Side-chain substitutions in a minibinder against phosphopantetheine adenylyltransferase

The target was phosphopantetheine adenylyltransferase from Euryarchaeota.

Target sequence: MKVALGGTFDPLHEGHKRLIRKAFGIGKDVVFGVTSDEMARRKFRRVLPYNLRVRNLKDYVKRTYGVDVRVEKIFDIYGRTIDEDFDIIIVSPETYENARKINEKRIEIGKEPITIVVVDFVLAYDGKPISATRIKNGEIDRFGFRLSQDTYDLGSYPTPPTLRLG

Starting binder: MTQEEKKELAERIFELVKKGKVKKLKKVLEKAEKELGKKGASAAKVLIMAAKEPIADEDAREIILSAVEQHPEEAEKVLEILEKQ

This is the structural model for those sequences.
Amino acid sequence: MKVALGGTFDPLHEGHKRLIRKAFGIGKDVVFGVTSDEMARRKFRRVLPYNLRVRNLKDYVKRTYGVDVRVEKIFDIYGRTIDEDFDIIIVSPETYENARKINEKRIEIGKEPITIVVVDFVLAYDGKPISATRIKNGEIDRFGFRLSQDTYDLGSYPTPPTLRLG
Amino acid sequence: MTQEEKKELAERIFELVKKGKVKKLKKVLEKAEKELGKKGASAAKVLIMAAKEPIADEDAREIILSAVEQHPEEAEKVLEILEKQ
């Protein structure tokens, strides 16, 4: 089966890893849509450059699953999903609406809708979702733990360093 | 179709496809594609073949349920064809 999975992947966190695990559980033909820098900056003030985000993603996938994956740069939510046939698109609850819009467009142009598979968020220490925004704001690390320089004095927790690179 | 009926349909489909041999399921898929046409071909592939991917049964059930929820008419046709096997 052919699987689509899109995102900015910056920083690569446990929520992304759960989505990737689901994708490779379904099939070996996984296509990643990775946002251009322009598209990523609509949501995030700062992101790593596209080529570094792709390298980090490919390194993780190669290390974890032993494969080199196809990555396509995307400039909108559609990417390759309106030009190619896919069996499944994997989304989080946050990105589910993007997949619904993809299917509306596919129906409009005479293509069958892609089956959407939603993967629940991975939760941080506080029971709220891990997200790139929370990591970039210095609230949590990529594993969902509270950012602290000294865990013994959480009441004097300093303002985290600004994560300029994501 | 109600959400409960969709869950029952998905479980019936999973049970039948889990037991089925790949060669037979490919013939079921060919029949489903013919009857559903181009617009139902991918939904039929997901419904029929998900349980034959190298995934846990719970993941296959989840995928089949998602396809039933999103493609209920295609799922009913697929079940009809599976039950004739």

All structures were predicted, and each effect came from comparing modelled interfaces, with nothing measured experimentally.

The first mutant, E53->R + I55->F, altered a binder loop in which E53 lay against the target's M1 and I26, and I55 against its G25. It ranked far worse than the starting design, which remained the parent. R53 hydrogen-bonded to the backbone of I26 but left M1, while F55 covered G25 and I26. Losing M1 or crowding the loop may have outweighed the new contacts.

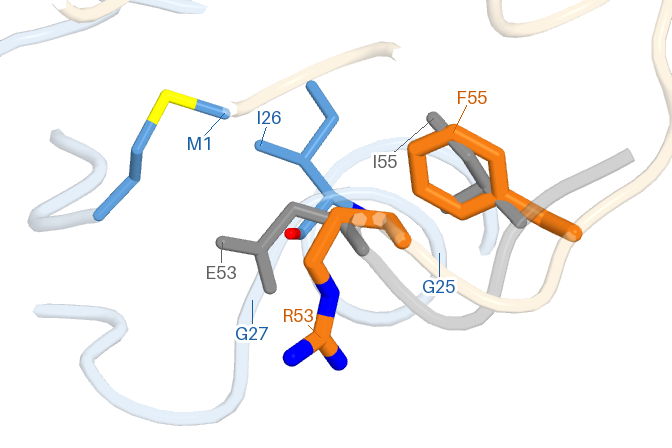
E53->R + I55->F near target M1, G25 and I26, with old side chains gray, new ones orange and target residues blue. These views use one predicted model apiece and draw its polar contacts as dashes; only those that persist from model to model count as bonds in the text.

A41->Y + S42->H + K45->N + P54->Q centred on helix 3. A41 and S42 made backbone hydrogen bonds with target E112, S42 and K45 engaged target D87, and the loop residue P54 grazed target G25. The predicted loss was large, and the binder could not be placed reliably. Rings in place of small residues and the removal of a positive charge near D87 were both plausible causes.

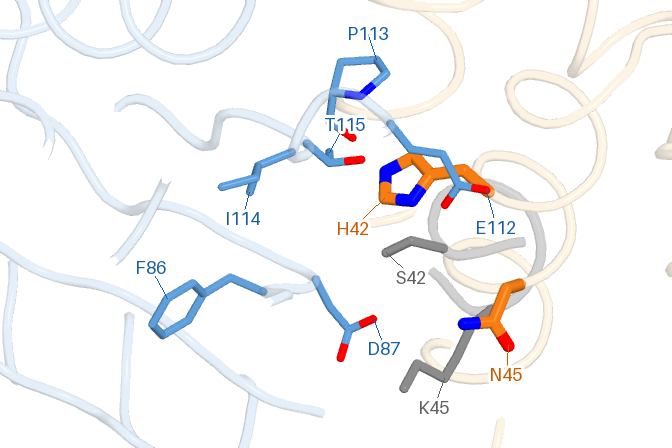
S42->H and K45->N near target D87 and E112.

In K38->Y + Q70->M, the helix 3 lysine had only brushed target E112, whereas Q70 in helix 4 rested on the target strand at T115 and I116 and hydrogen-bonded to the I116 backbone. Predicted affinity decreased sharply. Y38 found no lasting contact, and M70 merely skimmed the strand. Methionine lacks an amide to pair with the backbone, and a new bond from binder S66 to I116 apparently did not compensate.

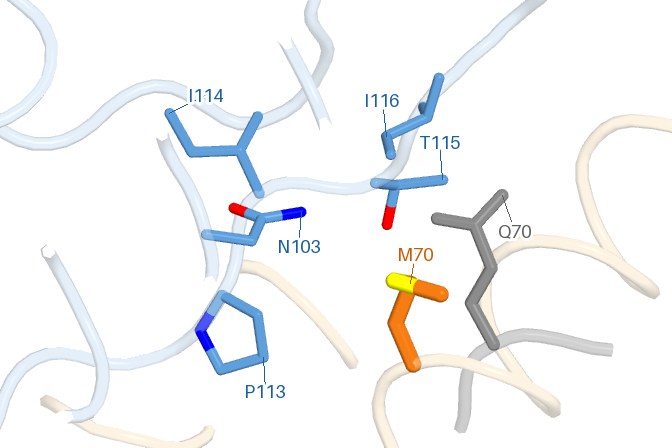
Q70->M beside target N103, T115 and I116.

D59->E + Q70->E changed the same glutamine and lengthened D59, a helix 4 residue that formed a salt bridge with target K22. The modelled interaction became much weaker. E59 kept the bridge, although binder E62 lost its own to K22, and E70 turned from I116 to target N103. A carboxylate cannot donate a hydrogen bond as an amide can, which may explain that move.

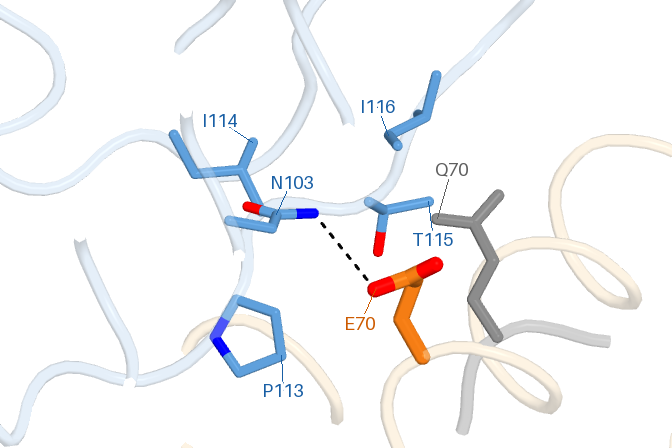
Q70->E beside target N103 and I116.

V46->M + A50->F enlarged two helix 3 residues. V46 sat among target M1, D87, I88 and T115, and A50 was just within reach of M1. This mutant ranked far worse and gave no dependable complex, suggesting too little room for one or both larger side chains.

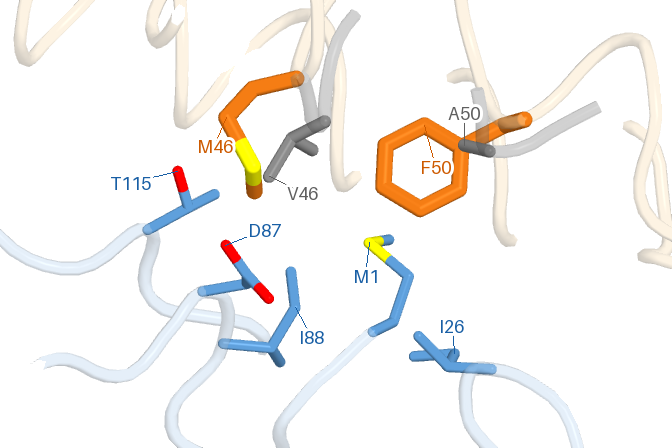
V46->M + A50->F near target M1, D87, I88 and T115.

S66->A + A67->V lay in helix 4, where both residues lightly touched target T115 and S66 also approached I116. The result was a large predicted gain, and the mutant became the parent. V67 now packed against T115, while A66 stayed marginal. Elsewhere, binder M49 and E53 gained contacts with target M1, and A41 and S42 gave up their hydrogen bonds. Valine probably filled a gap and alanine may have favored the helix, but their contributions were not separated.

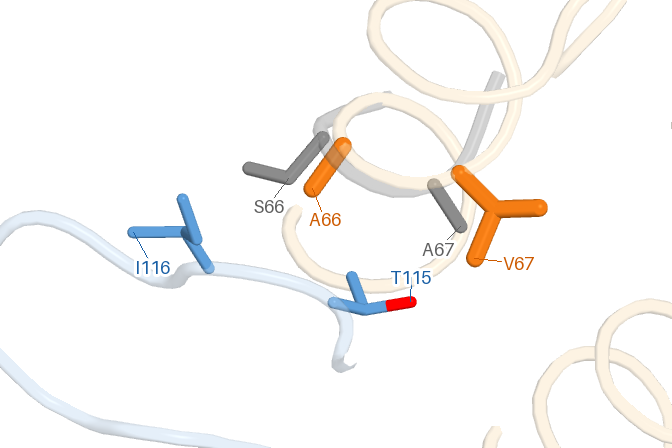
S66->A + A67->V facing target T115 and I116.

D59->L + Q70->N removed the aspartate paired with target K22 and shortened the glutamine bonded to target I116. It was predicted to bind much more weakly than the new parent. N70 preserved the backbone bond, and L59 settled on target G25 and I26. The lost salt bridge was the obvious suspect, though the contacts hardly accounted for so large a drop.

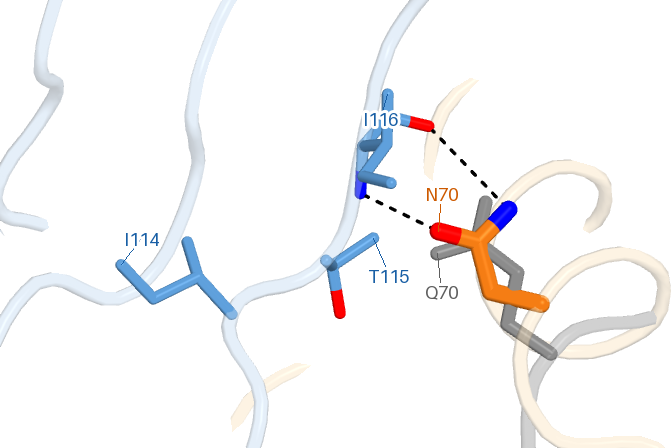
Q70->N beside target I114, T115 and I116.

K39->H + K45->H + M49->W + V67->A changed three helix 3 residues and reversed the valine substitution. K39 had been at the edge of target E112, K45 paired with target D87, and M49 and V67 rested on target M1 and T115, respectively. The mutant ranked far worse, with no trustworthy binding geometry. Lost charge, tryptophan's bulk and reduced packing on T115 could each have contributed.

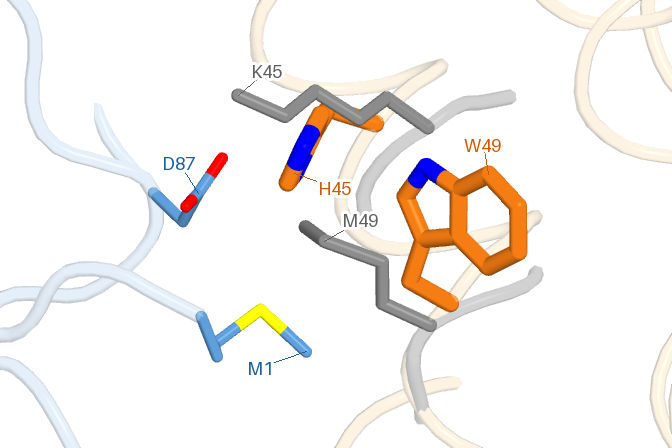
K45->H and M49->W near target M1 and D87.

I63->V + Q70->N trimmed two helix 4 side chains, which contacted target I26 and I116, respectively. Predicted affinity decreased. V63 still reached I26 and N70 still bonded to I116, but binder H71 lost its hydrogen bond to target T115, and V46 left target D87. Shortening both residues may have shifted the helix unfavorably.

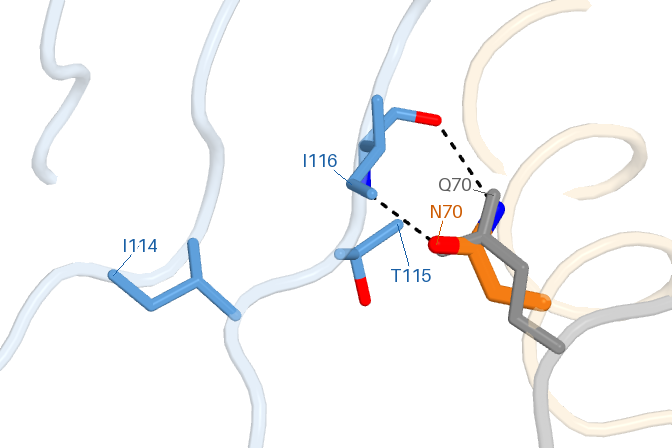
Q70->N next to target T115 and I116.

K24->Q + M49->K combined a helix 2 position that had no stable target contact with the methionine lying on target M1. The modelled interaction grew stronger, and both substitutions were carried forward. K49 kept the M1 contact and took over the salt bridge to target D87 from K45. Lysine's hydrocarbon stem and charged tip suit this pair of neighbors, making it the likelier contributor, since Q24 remained out of contact.

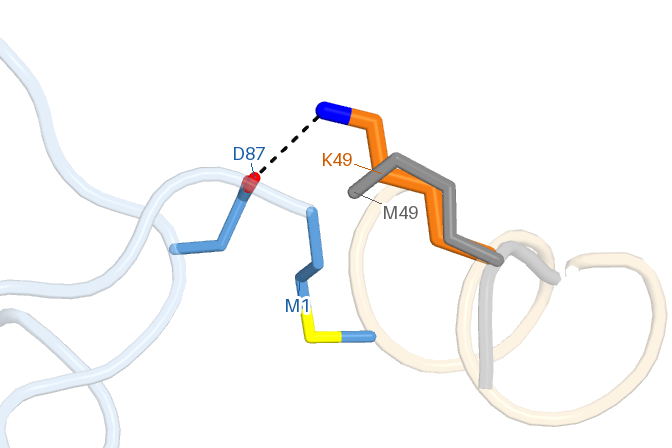
M49->K beside target M1 and D87.

S42->R + Q70->M replaced a serine resting on target E112 and the amide bonded to target I116. The mutant ranked worse than its parent. R42 formed a salt bridge with target D87 and a hydrogen bond to the F86 backbone, but also approached the positive charge of target R106. M70 packed on the strand without bonding to it, and binder H71 lost hold of target P113 and T115. Repulsion and the missing hydrogen bonds probably cancelled the benefits.

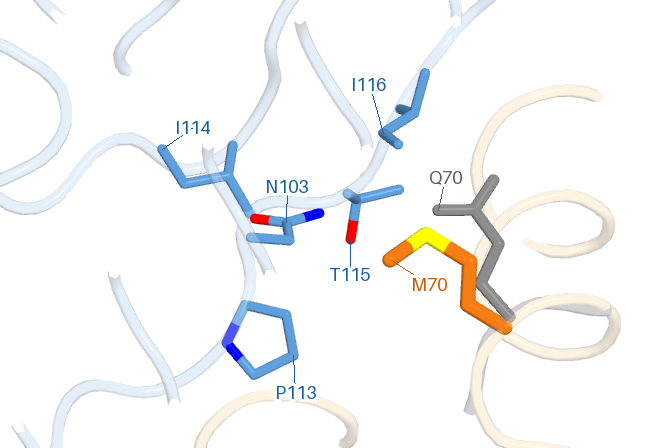
Q70->M against target T115 and I116.

In K39->A + E53->F, the lysine had slight contact with target E112, while the glutamate lay on target M1 and hydrogen-bonded to its backbone. A large predicted loss followed. Neither new residue maintained a contact, and binder H71 lost its bond to target T115. Phenylalanine could not reproduce the polar link to M1, which probably mattered more than the marginal lysine contact.

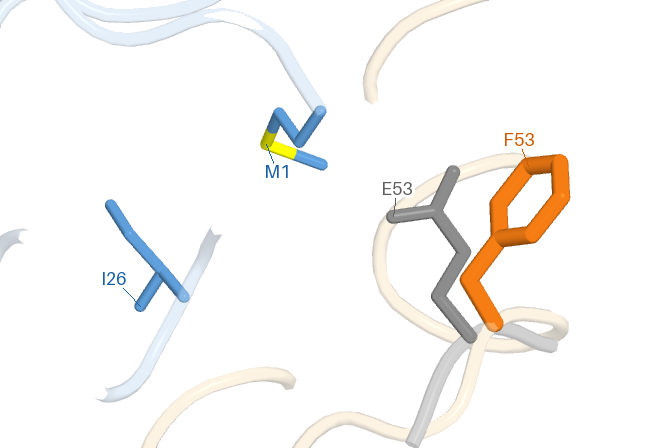
E53->F near target M1 and I26.

K49->E + Q70->Y altered the residues that held target M1 and D87 on one side and target I116 on the other. The mutant ranked far worse, and its position on the target was uncertain. Glutamate would be expected to repel D87, and tyrosine may have been too large for the amide's site.

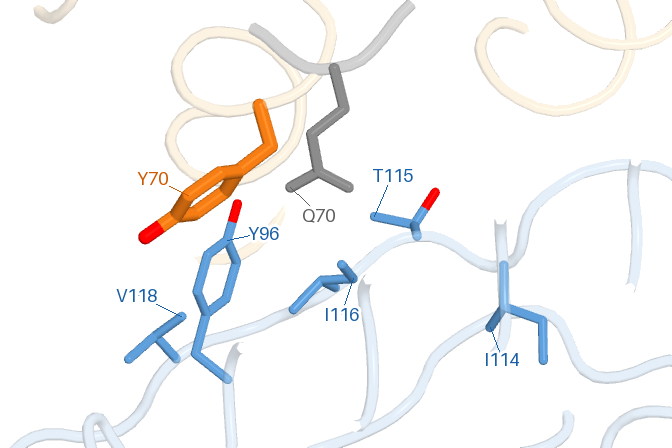
Q70->Y near target Y96, T115 and I116.

K49->R + Q70->R put arginine at the same two positions, the partners of target D87 and I116. Predicted affinity again fell steeply, with no convincing arrangement of the complex. Keeping a positive charge at 49 was therefore not enough in this combination, and the bulky guanidinium group may have fitted poorly at either site.

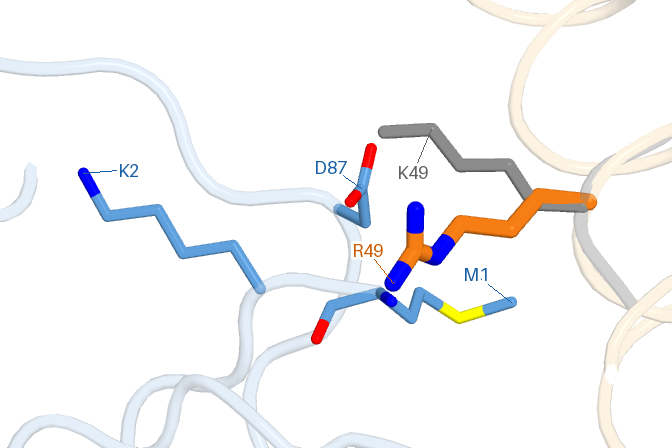
K49->R near target M1, K2 and D87, with the mutant overlaid on the parent's pose.

K26->R + E53->F + A56->P + Q70->E included two binder residues without steady target contacts, K26 in helix 2 and A56 in the loop, along with those bonded to the backbones of target M1 and I116. It was predicted to bind far more weakly and could not be positioned with confidence. F53 and E70 had each lacked those bonds in earlier mutants, and proline may also have distorted the loop.

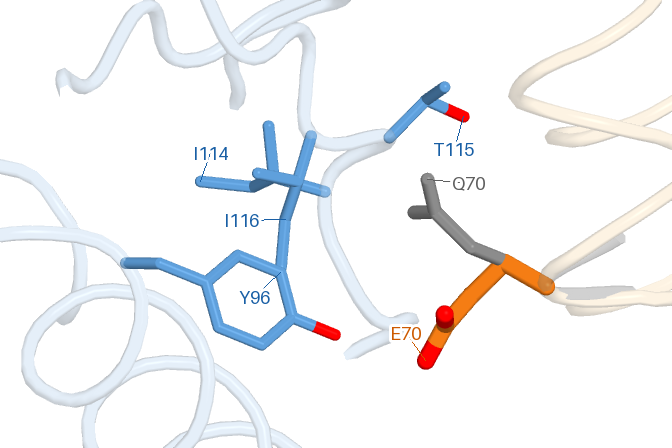
Q70->E near target T115 and I116, with the mutant overlaid on the parent's pose.

K49->I + E53->D changed two residues that contacted target M1, the lysine also pairing with target D87. The modelled interaction weakened greatly. I49 retained the M1 contact but left D87, whose salt bridge returned to binder K45, and D53 only grazed M1. Aspartate seemed too short to make the backbone bond, while isoleucine supplied only the nonpolar part of lysine's role.

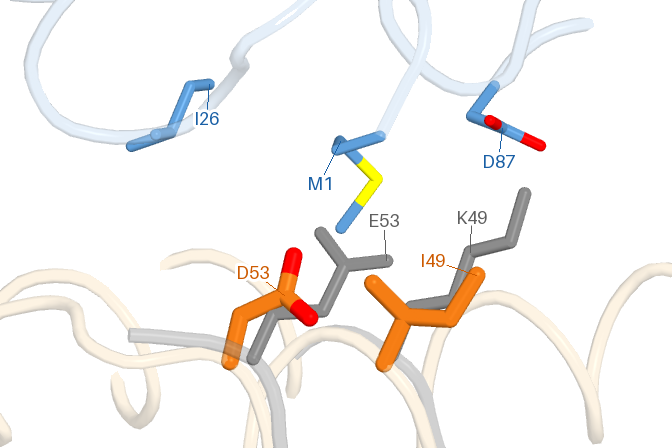
K49->I + E53->D near target M1, I26 and D87.

D59->L + Q70->N + H71->F + K84->E revisited the partners of target K22 and I116. It also replaced H71, which followed helix 4, lay on target P113 and bonded to T115, and K84, a helix 5 residue with no steady target contact. This mutant ranked better and became the parent. L59 spread over target K22, G25 and I26, N70 kept the I116 bond, and F71 rested on P113. Binder K38 and S42 gained hydrogen bonds to the backbones of target G110 and P113, and K39 also packed on P113.

D59->L + Q70->N had given a large predicted loss in an earlier parent, so its effect apparently depended on context. An aromatic ring suits the nonpolar face of proline, and F71 may have helped seat the binder, but K84->E and the inherited K24->Q + M49->K also distinguished the two cases.

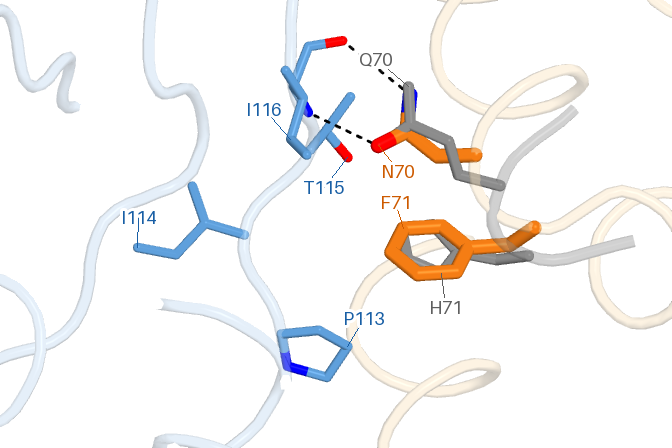
Q70->N and H71->F beside target P113, T115 and I116.

A66->S + N70->Q restored two starting residues. A66 had skimmed target T115, I116 and V117, while N70 packed on T115 and I116 and bonded to the latter. Predicted affinity decreased, and the parent was retained. S66 remained peripheral, and Q70 kept the bond but no longer packed on T115. In this background the shorter amide may have fitted more closely, or alanine may have supported the helix better.

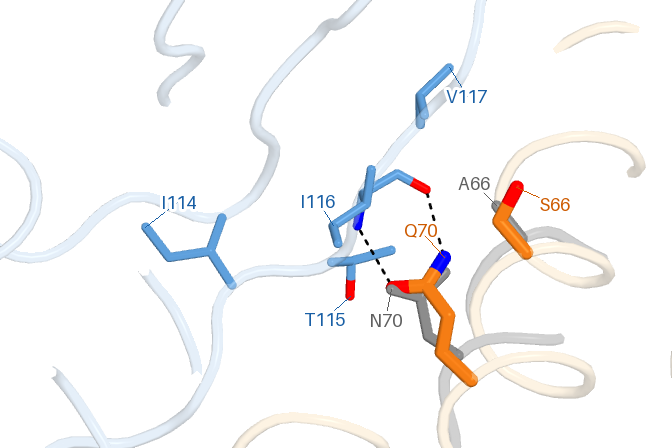
A66->S + N70->Q along target T115, I116 and V117.

The best design overall carried K24->Q + M49->K + D59->L + S66->A + A67->V + Q70->N + H71->F + K84->E. It ranked far better than the start, and its interface was predicted with confidence.

Final binder: MTQEEKKELAERIFELVKKGKVKQLKKVLEKAEKELGKKGASAAKVLIKAAKEPIADELAREIILAVVENFPEEAEKVLEILEEQ

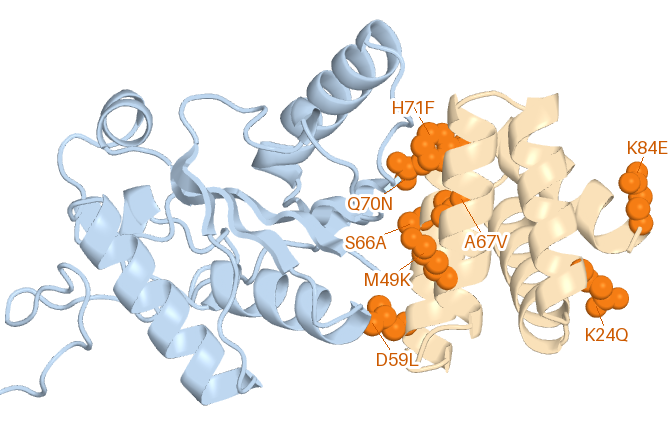
The final complex, with the target pale blue, the binder pale orange and side chains that differ from the start shown as orange spheres.

The predictions favored close packing along the target's P113 to I116 segment, with valine at binder position 67, an amide at 70 to bond with the backbone and, in the final combination, phenylalanine at 71. Around target M1 and D87, they favored a compact V46, lysine at 49 and a glutamate at 53 long enough to reach the M1 backbone. Binder I55, L59 and I63 covered the target's G25 and I26 patch, although leucine at 59 was favored in only one context. At the edges, binder E62 and K45 paired with target K22 and E112, while K38 and a small S42 bonded to the target's loop backbone.

Because substitutions were always combined, the warnings were less specific. The predictions disfavored mutants with bulky residues at 41, 42, 46, 49 or 50, an acid facing target D87, any replacement tried for E53, or loss of the amide at 70.